A phenylalanine sits in a loop just past the end of a strand, with leucines and lysine-bearing loops nearby. It is the landmark of the site on our target, a RelE/StbE family mRNA interferase toxin from a type II toxin-antitoxin system of candidate phyla bacteria.

Target sequence: MQVSFSPQFIRLFRKLPSALQEEALEKIEVFKDASNHQQLKVHKLKGELKNCYSFSVNYQYRILFLYFDKRKTEAVLLTVGDHDVYRGQ

The binder is a nanobody of 123 residues that starts as: EVQLVESGGGLVQAGGSLRLSCAASGFTFSDAGMGWYRQAPGKQRVVVASIIGSIIILYSNSVKGRFTISRDNAKNTVYLQMNSLKPEDTAVYYCAKGEEGLAMTYPENVDYWGQGTQVTVSS

Folding the sequences together gives this model.
Amino acid sequence: MQVSFSPQFIRLFRKLPSALQEEALEKIEVFKDASNHQQLKVHKLKGELKNCYSFSVNYQYRILFLYFDKRKTEAVLLTVGDHDVYRGQ
Amino acid sequence: EVQLVESGGGLVQAGGSLRLSCAASGFTFSDAGMGWYRQAPGKQRVVVASIIGSIIILYSNSVKGRFTISRDNAKNTVYLQMNSLKPEDTAVYYCAKGEEGLAMTYPENVDYWGQGTQVTVSS
Repeated sequence: MQVSFSPQFIRLFRKLPSALQEEALEKIEVFKDASNHQQLKVHKLKGELKNCYSFSVNYQYRILFLYFDKRKTEAVLLTVGDHDVYRGQ
Repeated sequence: EVQLVESGGGLVQAGGSLRLSCAASGFTFSDAGMGWYRQAPGKQRVVVASIIGSIIILYSNSVKGRFTISRDNAKNTVYLQMNSLKPEDTAVYYCAKGEEGLAMTYPENVDYWGQGTQVTVSS
């Protein structure tokens, strides 16, 4: 599947430590193959972020995304951060 | 029944400001992705801005830095603050409710449209 980066994702990604940037890039490549989505814990969120999906970078960090179409052929990455990215709104 | 009712359009001089409002009903507003689209005469309807929750906000390049989308979940209302308006911003502006899980980049991903409000920017 195809993956695009939002301007917000790029800004957040650039603030990550370099080791975490490398880990995120590795998981993004894994994510491009839909057969890997279970191991990445791809799932739809609840509450105010109900329209969004997420996948794991590691046990602490996740990436939020949306699909561009119902056939799930392309996704746009929205944010990257720890569990606090879902907090407090 | 889902209803989206826009207000705040009008005639304004270049460099001026307008604030659009969209009152929503008939669905759980806080759960929904909301957006603003516009359609200039003879053009396709295109996305201007979208907002999911309070933190996921996307703008088209033509409006970045000039327009601000916001929402008030207590009032079931989404806003578009339009500053530094240019004649090329002249269009009918539509409030939109997006389909779950889909980006609002494409109008095909919109569930429901408002009736539209005219914005006219004179030079």

Numbering is sequential along each chain, with no antibody scheme, and every edit is to the binder, whose binding loops are CDR1, CDR2 and CDR3. All structures and binding changes here are computed predictions, not measurements. Each trial is made on the best design so far, the incumbent, and compared with it.

The first trial changes Ile56 to Val in CDR2 and Tyr106 to Trp in CDR3. Ile56 rests against target Leu49 and Leu78, and Tyr106 against target Phe68. Is the pair neutral for binding? No, it is predicted to be detrimental, and the starting design stays. The variant cannot be placed reliably on the target. Valine may be too short or tryptophan too bulky, but the edits cannot be separated.

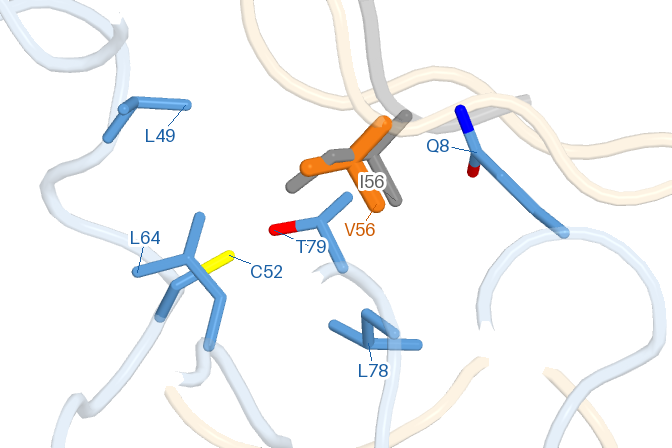
Ile56 to Val near target Leu49 and Leu78, with the old side chain gray, the new one orange and target residues blue. Here and below, any dashes link polar atoms that lie close in one sampled model; the text counts only contacts that most of the models share.

The next trial combines Gly33 to Leu in CDR1 with Glu100 to Asp and Ala103 to Thr in CDR3. Gly33 grazes target Asn51, while Glu100 forms a salt bridge with target Lys44 and lies against Lys50 and Asn51. Ala103 touches target Leu66 and Phe68 and pairs its backbone with Tyr67. Is this variant likely to gain or lose affinity? It is predicted to gain, and all three edits are carried forward.

Leu33 still only grazes target Asn51. Asp100 keeps the salt bridge and hydrogen bonds to that asparagine, while Thr103 keeps the backbone pairing and meets target Leu66 and Val76. A shorter acid and a fuller fit against the strand may each help.

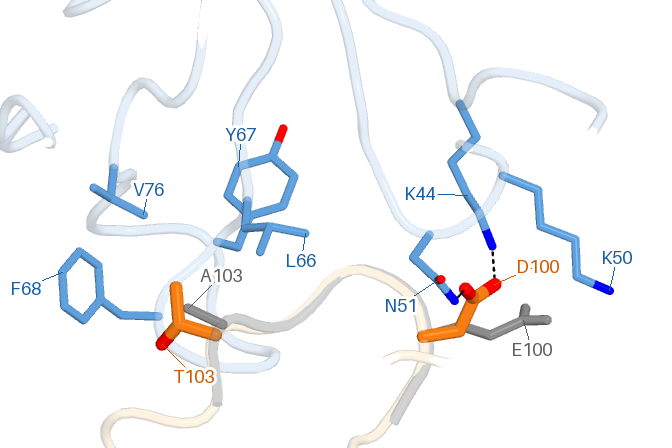
Ala103 to Thr and Glu100 to Asp, with target Lys44, Asn51, Leu66 and Val76.

Gly53 in CDR2 just brushes target Glu48. Does binding rise after changing Gly53 to Glu? No, predicted binding stays about flat, and the edit is not kept. Glu53 leans on target Leu49, and binder Ile55 and Ile57 gain contacts, but Ile52 leaves target Cys52 and Leu66. The gains and losses may cancel.

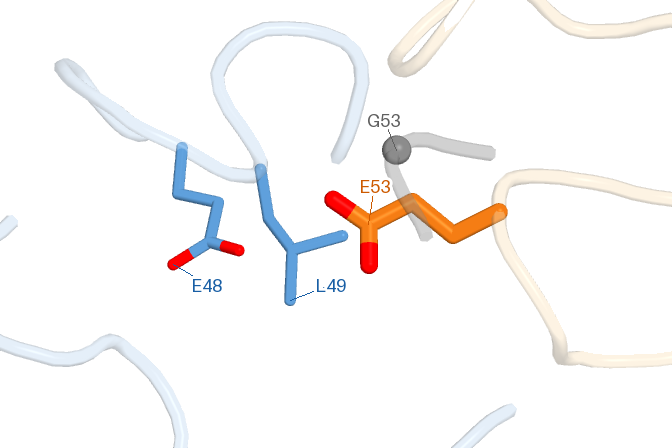
Gly53 to Glu beside target Glu48 and Leu49.

Now take Asp100 to Ile with Gly101 to Leu in CDR3. Asp100 bonds to target Lys44 and Asn51, and Gly101 hydrogen bonds, backbone to backbone, with target Asn51 and Tyr67. True or false: this variant would outperform the incumbent? False, it is predicted to do far worse, and no dependable bound structure emerges. Isoleucine cannot form a salt bridge, and leucine may obstruct the close approach of the backbones.

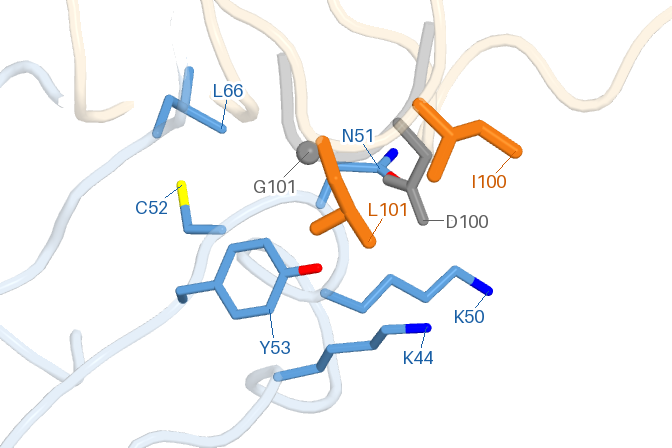
Gly101 to Leu and Asp100 to Ile, with target Lys44, Lys50, Asn51 and Tyr53.

This trial returns Thr103 to Ala and changes Thr105 to Gly in CDR3. Thr103 sits against target Leu66 and Val76, and Thr105 against target Phe68. Is this trimming neutral for binding? No, it is computed to be detrimental, so both threonines stay. Ala103 keeps its backbone bond and trades target Val76 for Phe68, while Gly105 makes no lasting contact. Lost packing or a floppier loop could be responsible.

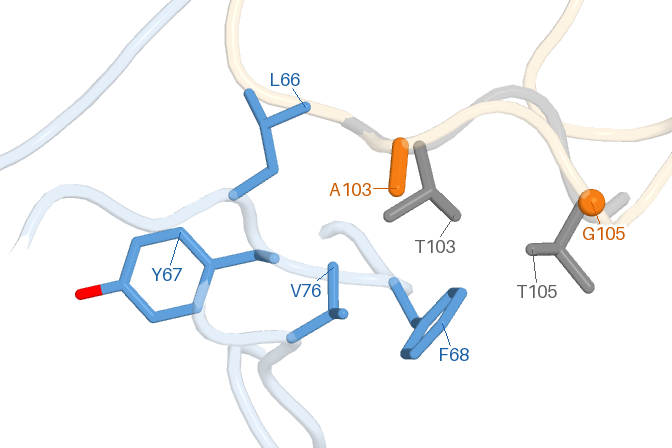
Thr103 to Ala and Thr105 to Gly, with target Leu66, Phe68 and Val76.

Consider Ala32 to Leu in CDR1 together with Gly101 to Leu. Ala32 lightly touches target Asn51, and Gly101 pairs with the target backbone at Asn51 and Tyr67. Should affinity be gained or lost? A large loss is predicted, and neither edit is kept. The binder finds no convincing placement. Leu101, shared with an earlier large loss, is the likelier cause.

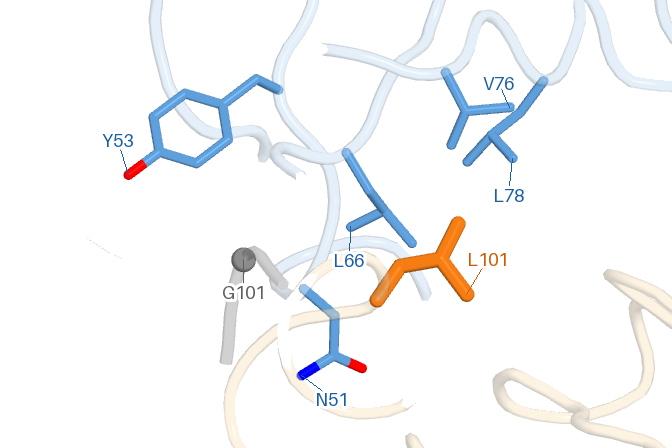
Gly101 to Leu, laid onto the earlier design's pose, near target Asn51, Tyr53 and Leu66.

Next come Gly101 to Asp and Leu102 to Val. Beside the backbone bonds of Gly101, Leu102 lies along target Tyr67 and Asp69. Does binding rise? No, predicted binding falls steeply, and the incumbent stands. There is no trustworthy structure to inspect, but the nearby target lysines do not seem enough to make room for an acid at 101. The shorter valine may also cost something.

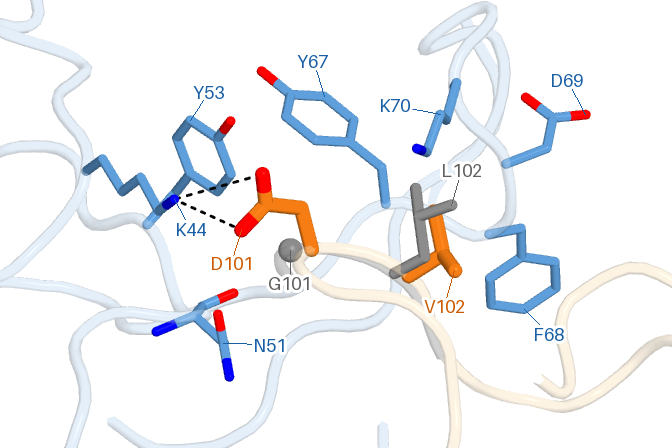
Leu102 to Val and Gly101 to Asp, with target Lys44, Asn51, Tyr67 and Asp69.

Asn109 in CDR3 hydrogen bonds to the backbone of target Phe68. True or false: changing Asn109 to Asp would beat the incumbent? False, it is expected to underperform and is dropped. Asp109 only skims target Phe68, Asp69 and Lys70, and CDR2 contacts rearrange. Aspartate lacks the amide's hydrogen bond donor, which probably explains the lost bond, and target Asp69 may repel it.

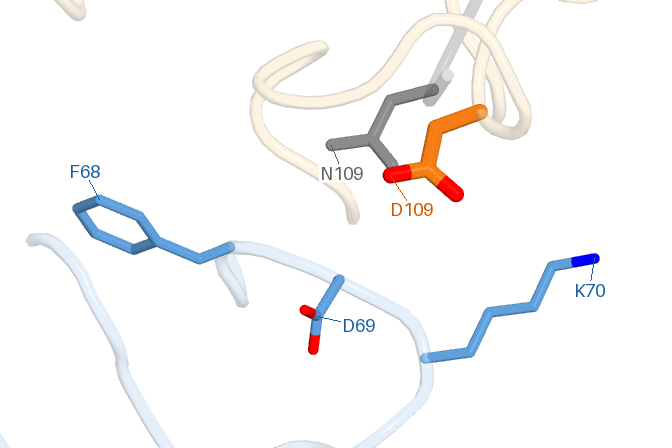
Asn109 to Asp beside target Phe68, Asp69 and Lys70.

Asp31 in CDR1 rests on target Lys50 and forms a salt bridge with it. Is Asp31 to Glu a neutral change? No, it is predicted to benefit binding and joins the incumbent. Glu31 loses the salt bridge but touches target Gly47 as well as Lys50, and its backbone bonds to target Asn51. Binder Ile52 gains target Leu49, while Ser54 loses its bonds to target Glu48. The longer side chain may fit this target loop better.

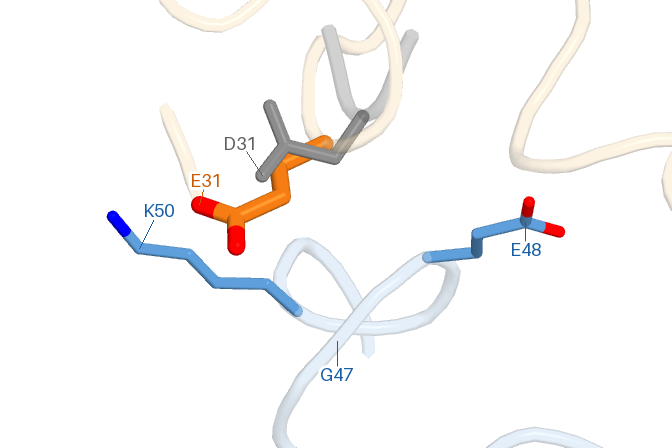
Asp31 to Glu near target Gly47, Glu48 and Lys50.

Thr105 lies against target Phe68. Is Thr105 to Arg likely to gain or lose affinity? It is predicted to lose, so threonine stays. Arg105 finds no stable partner, although binder Thr103 picks up contact with the phenylalanine. Since glycine also loses this contact, a compact side chain seems to suit the spot.

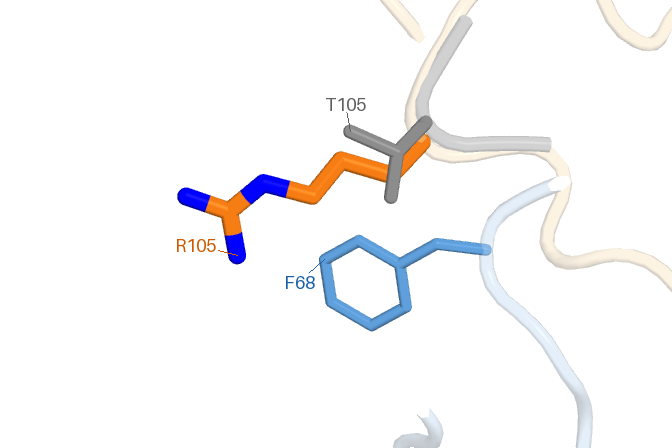
Thr105 to Arg beside target Phe68.

Here Glu31 to Ala, Gly53 to Glu and Asp100 to Glu come together. Glu31 touches target Gly47 and Lys50, Gly53 brushes target Glu48, and Asp100 now forms salt bridges with target Lys44 and Lys50. Does binding rise? No, modelled binding falls, and the edits are discarded.

The binder shifts on the target. Ala31 no longer reaches target Gly47, Glu53 meets target Leu49, and Glu100 bridges to target Lys44 but merely touches Lys50. Glu53 alone was roughly neutral on an earlier incumbent, so suspicion falls on the other edits.

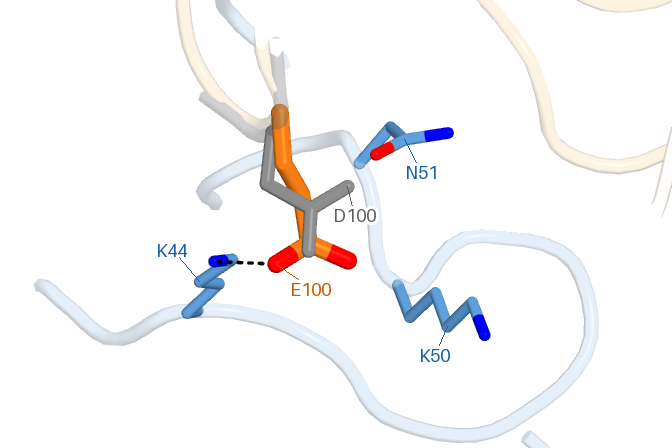
Asp100 to Glu with target Lys44, Lys50 and Asn51.

Gly101 still pairs with the backbone of target Asn51 and Tyr67. True or false: Gly101 to Phe, on its own, would outperform the incumbent? False, its predicted binding is far worse, and glycine stays. No reliable docked arrangement appears. Replacing this glycine is thus enough for a large loss, probably because the paired backbones leave little room for a side chain.

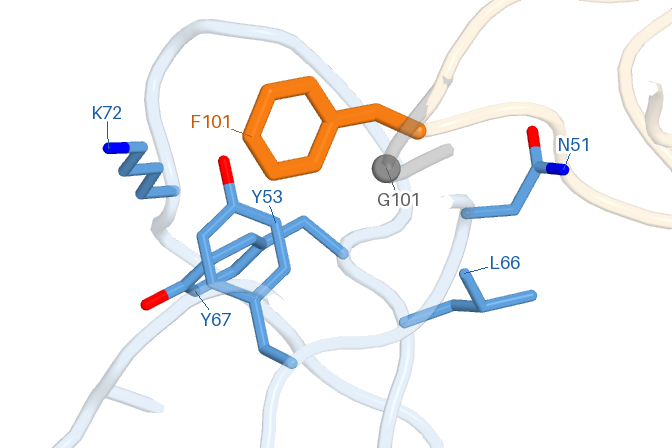
Gly101 to Phe, laid onto the earlier design's pose, near target Asn51, Tyr53 and Tyr67.

Now try Asp100 to Asn with Gly101 to Asn. The old residues supply the salt bridges to target Lys44 and Lys50 and the backbone pairing with target Asn51 and Tyr67. Is the change neutral? No, it is predicted to be highly detrimental and is rejected.

Asn100 has no salt bridge and hardly reaches target Asn51. Asn101 touches target Lys44, Asn51 and Tyr53 and makes new hydrogen bonds, but the backbone pairing is gone. The new contacts apparently cannot replace the old.

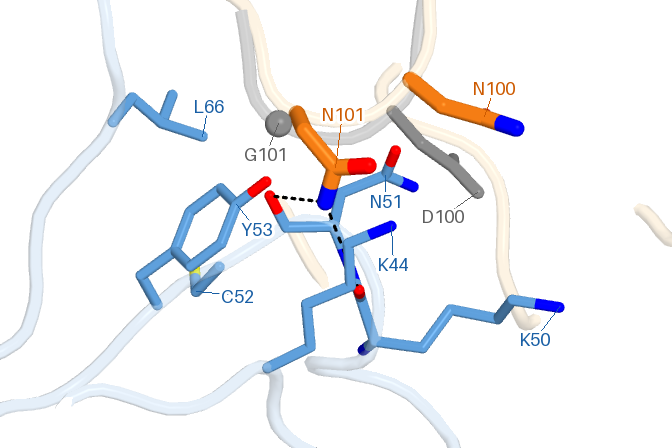
Gly101 to Asn and Asp100 to Asn, with target Lys44, Lys50, Asn51 and Tyr53.

This trial joins Leu58 to Met in CDR2 with Tyr106 to Val. Leu58 contacts target Leu78, and Tyr106 contacts target Phe68. Is affinity likely to be gained or lost? A gain is predicted, and the variant becomes the incumbent. Both new residues keep those partners. Binder Thr103 adds contact with target Phe68 and Val76 and a hydrogen bond to the Phe68 backbone, while Leu102 leaves target Tyr67. The smaller valine may let CDR3 settle closer, though flexible methionine could equally contribute.

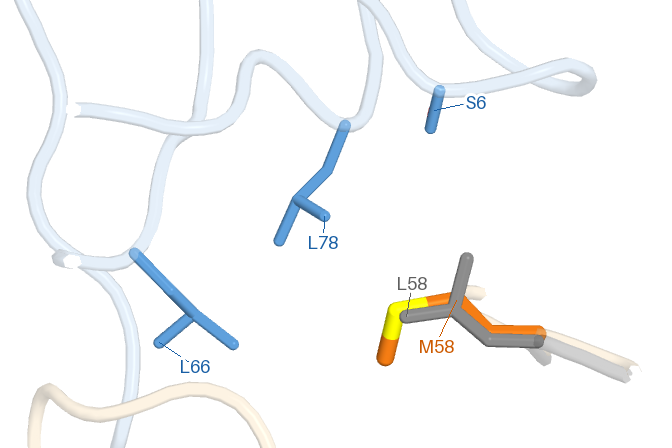
Leu58 to Met near target Ser6, Leu66 and Leu78.

Suppose we return Glu31 to Asp and Asp100 to Glu. Glu31 lies against target Gly47 and Lys50, and Asp100 bridges target Lys44 and Lys50. Does binding rise? No, it is computed to fall, and the incumbent holds. Asp31 trades target Gly47 for Glu48 and regains its salt bridge to Lys50, Glu100 keeps the bridges to the lysines, and binder Ser54 bonds to target Glu48 again. These contacts do not explain the loss.

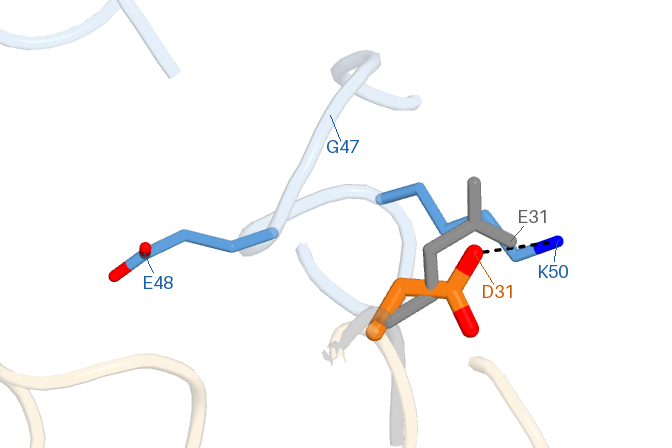
Glu31 to Asp near target Gly47, Glu48 and Lys50.

Asn109 bonds to the backbone of target Phe68 and now also touches target Asp69. True or false: Asn109 to Arg would outperform the incumbent? False, it is predicted to bind far worse, so asparagine stays. Arg109 makes only glancing contact with those residues, binder Thr103 loses its bond to the Phe68 backbone, and Thr105 loses its hold on that residue. The long side chain seems to unsettle this stretch of CDR3.

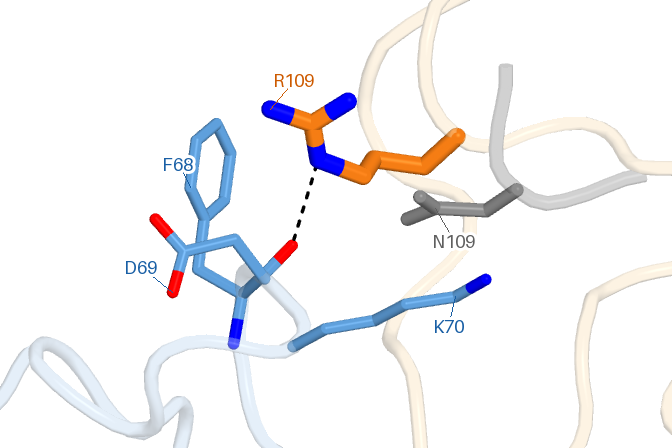
Asn109 to Arg beside target Phe68, Asp69 and Lys70.

The best design overall carries Asp31 to Glu, Gly33 to Leu, Leu58 to Met, Glu100 to Asp, Ala103 to Thr and Tyr106 to Val. It is predicted to bind far better than the start, with a confidently modelled interface.

Final sequence: EVQLVESGGGLVQAGGSLRLSCAASGFTFSEALMGWYRQAPGKQRVVVASIIGSIIIMYSNSVKGRFTISRDNAKNTVYLQMNSLKPEDTAVYYCAKGEDGLTMTVPENVDYWGQGTQVTVSS

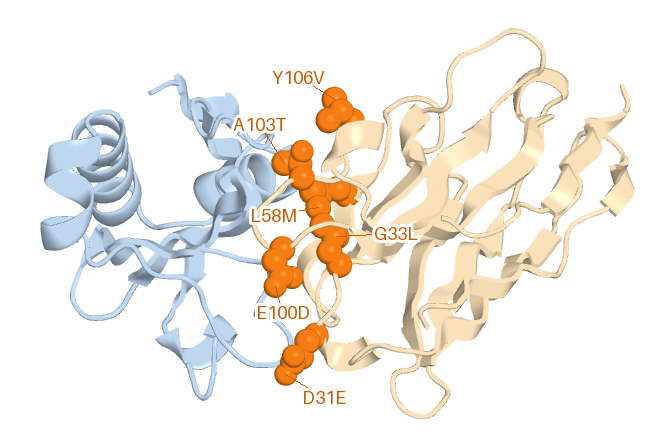
The final complex, with the target pale blue, the binder pale orange and the side chains that differ from the start as orange spheres.

Against this target, the predictions favor a CDR3 that pairs its backbone with target Asn51 and Tyr67 through Gly101 and Thr103. Glycine at 101 is the clearest preference, since every variant that replaces it fares far worse. Around target Phe68 they favor compact side chains, as in binder Thr103, Thr105 and Val106, and a neutral amide at 109 to bond to the backbone. Of these, only 105 and 109 are tested alone.

The favored design also sets acids beside the target's lysines: Glu31 against Gly47 and Lys50, Asp100 bridging Lys44 and Lys50, and the unedited Glu99 bridging Lys70. Glutamate is preferred at 31 and aspartate apparently at 100, though 100 always changes alongside other positions. In CDR2, hydrophobic Ile52, Ile55, Ile56 and Met58 cover the patch formed by target Leu49, Leu66 and Leu78.

The predictions argue against a side chain at 101, arginine at 105, and aspartate or arginine at 109. Less certainly, they discourage removing the charge at 100, or shortening 56 while enlarging 106. They also warn that added contacts, even salt bridges, need not make a better design.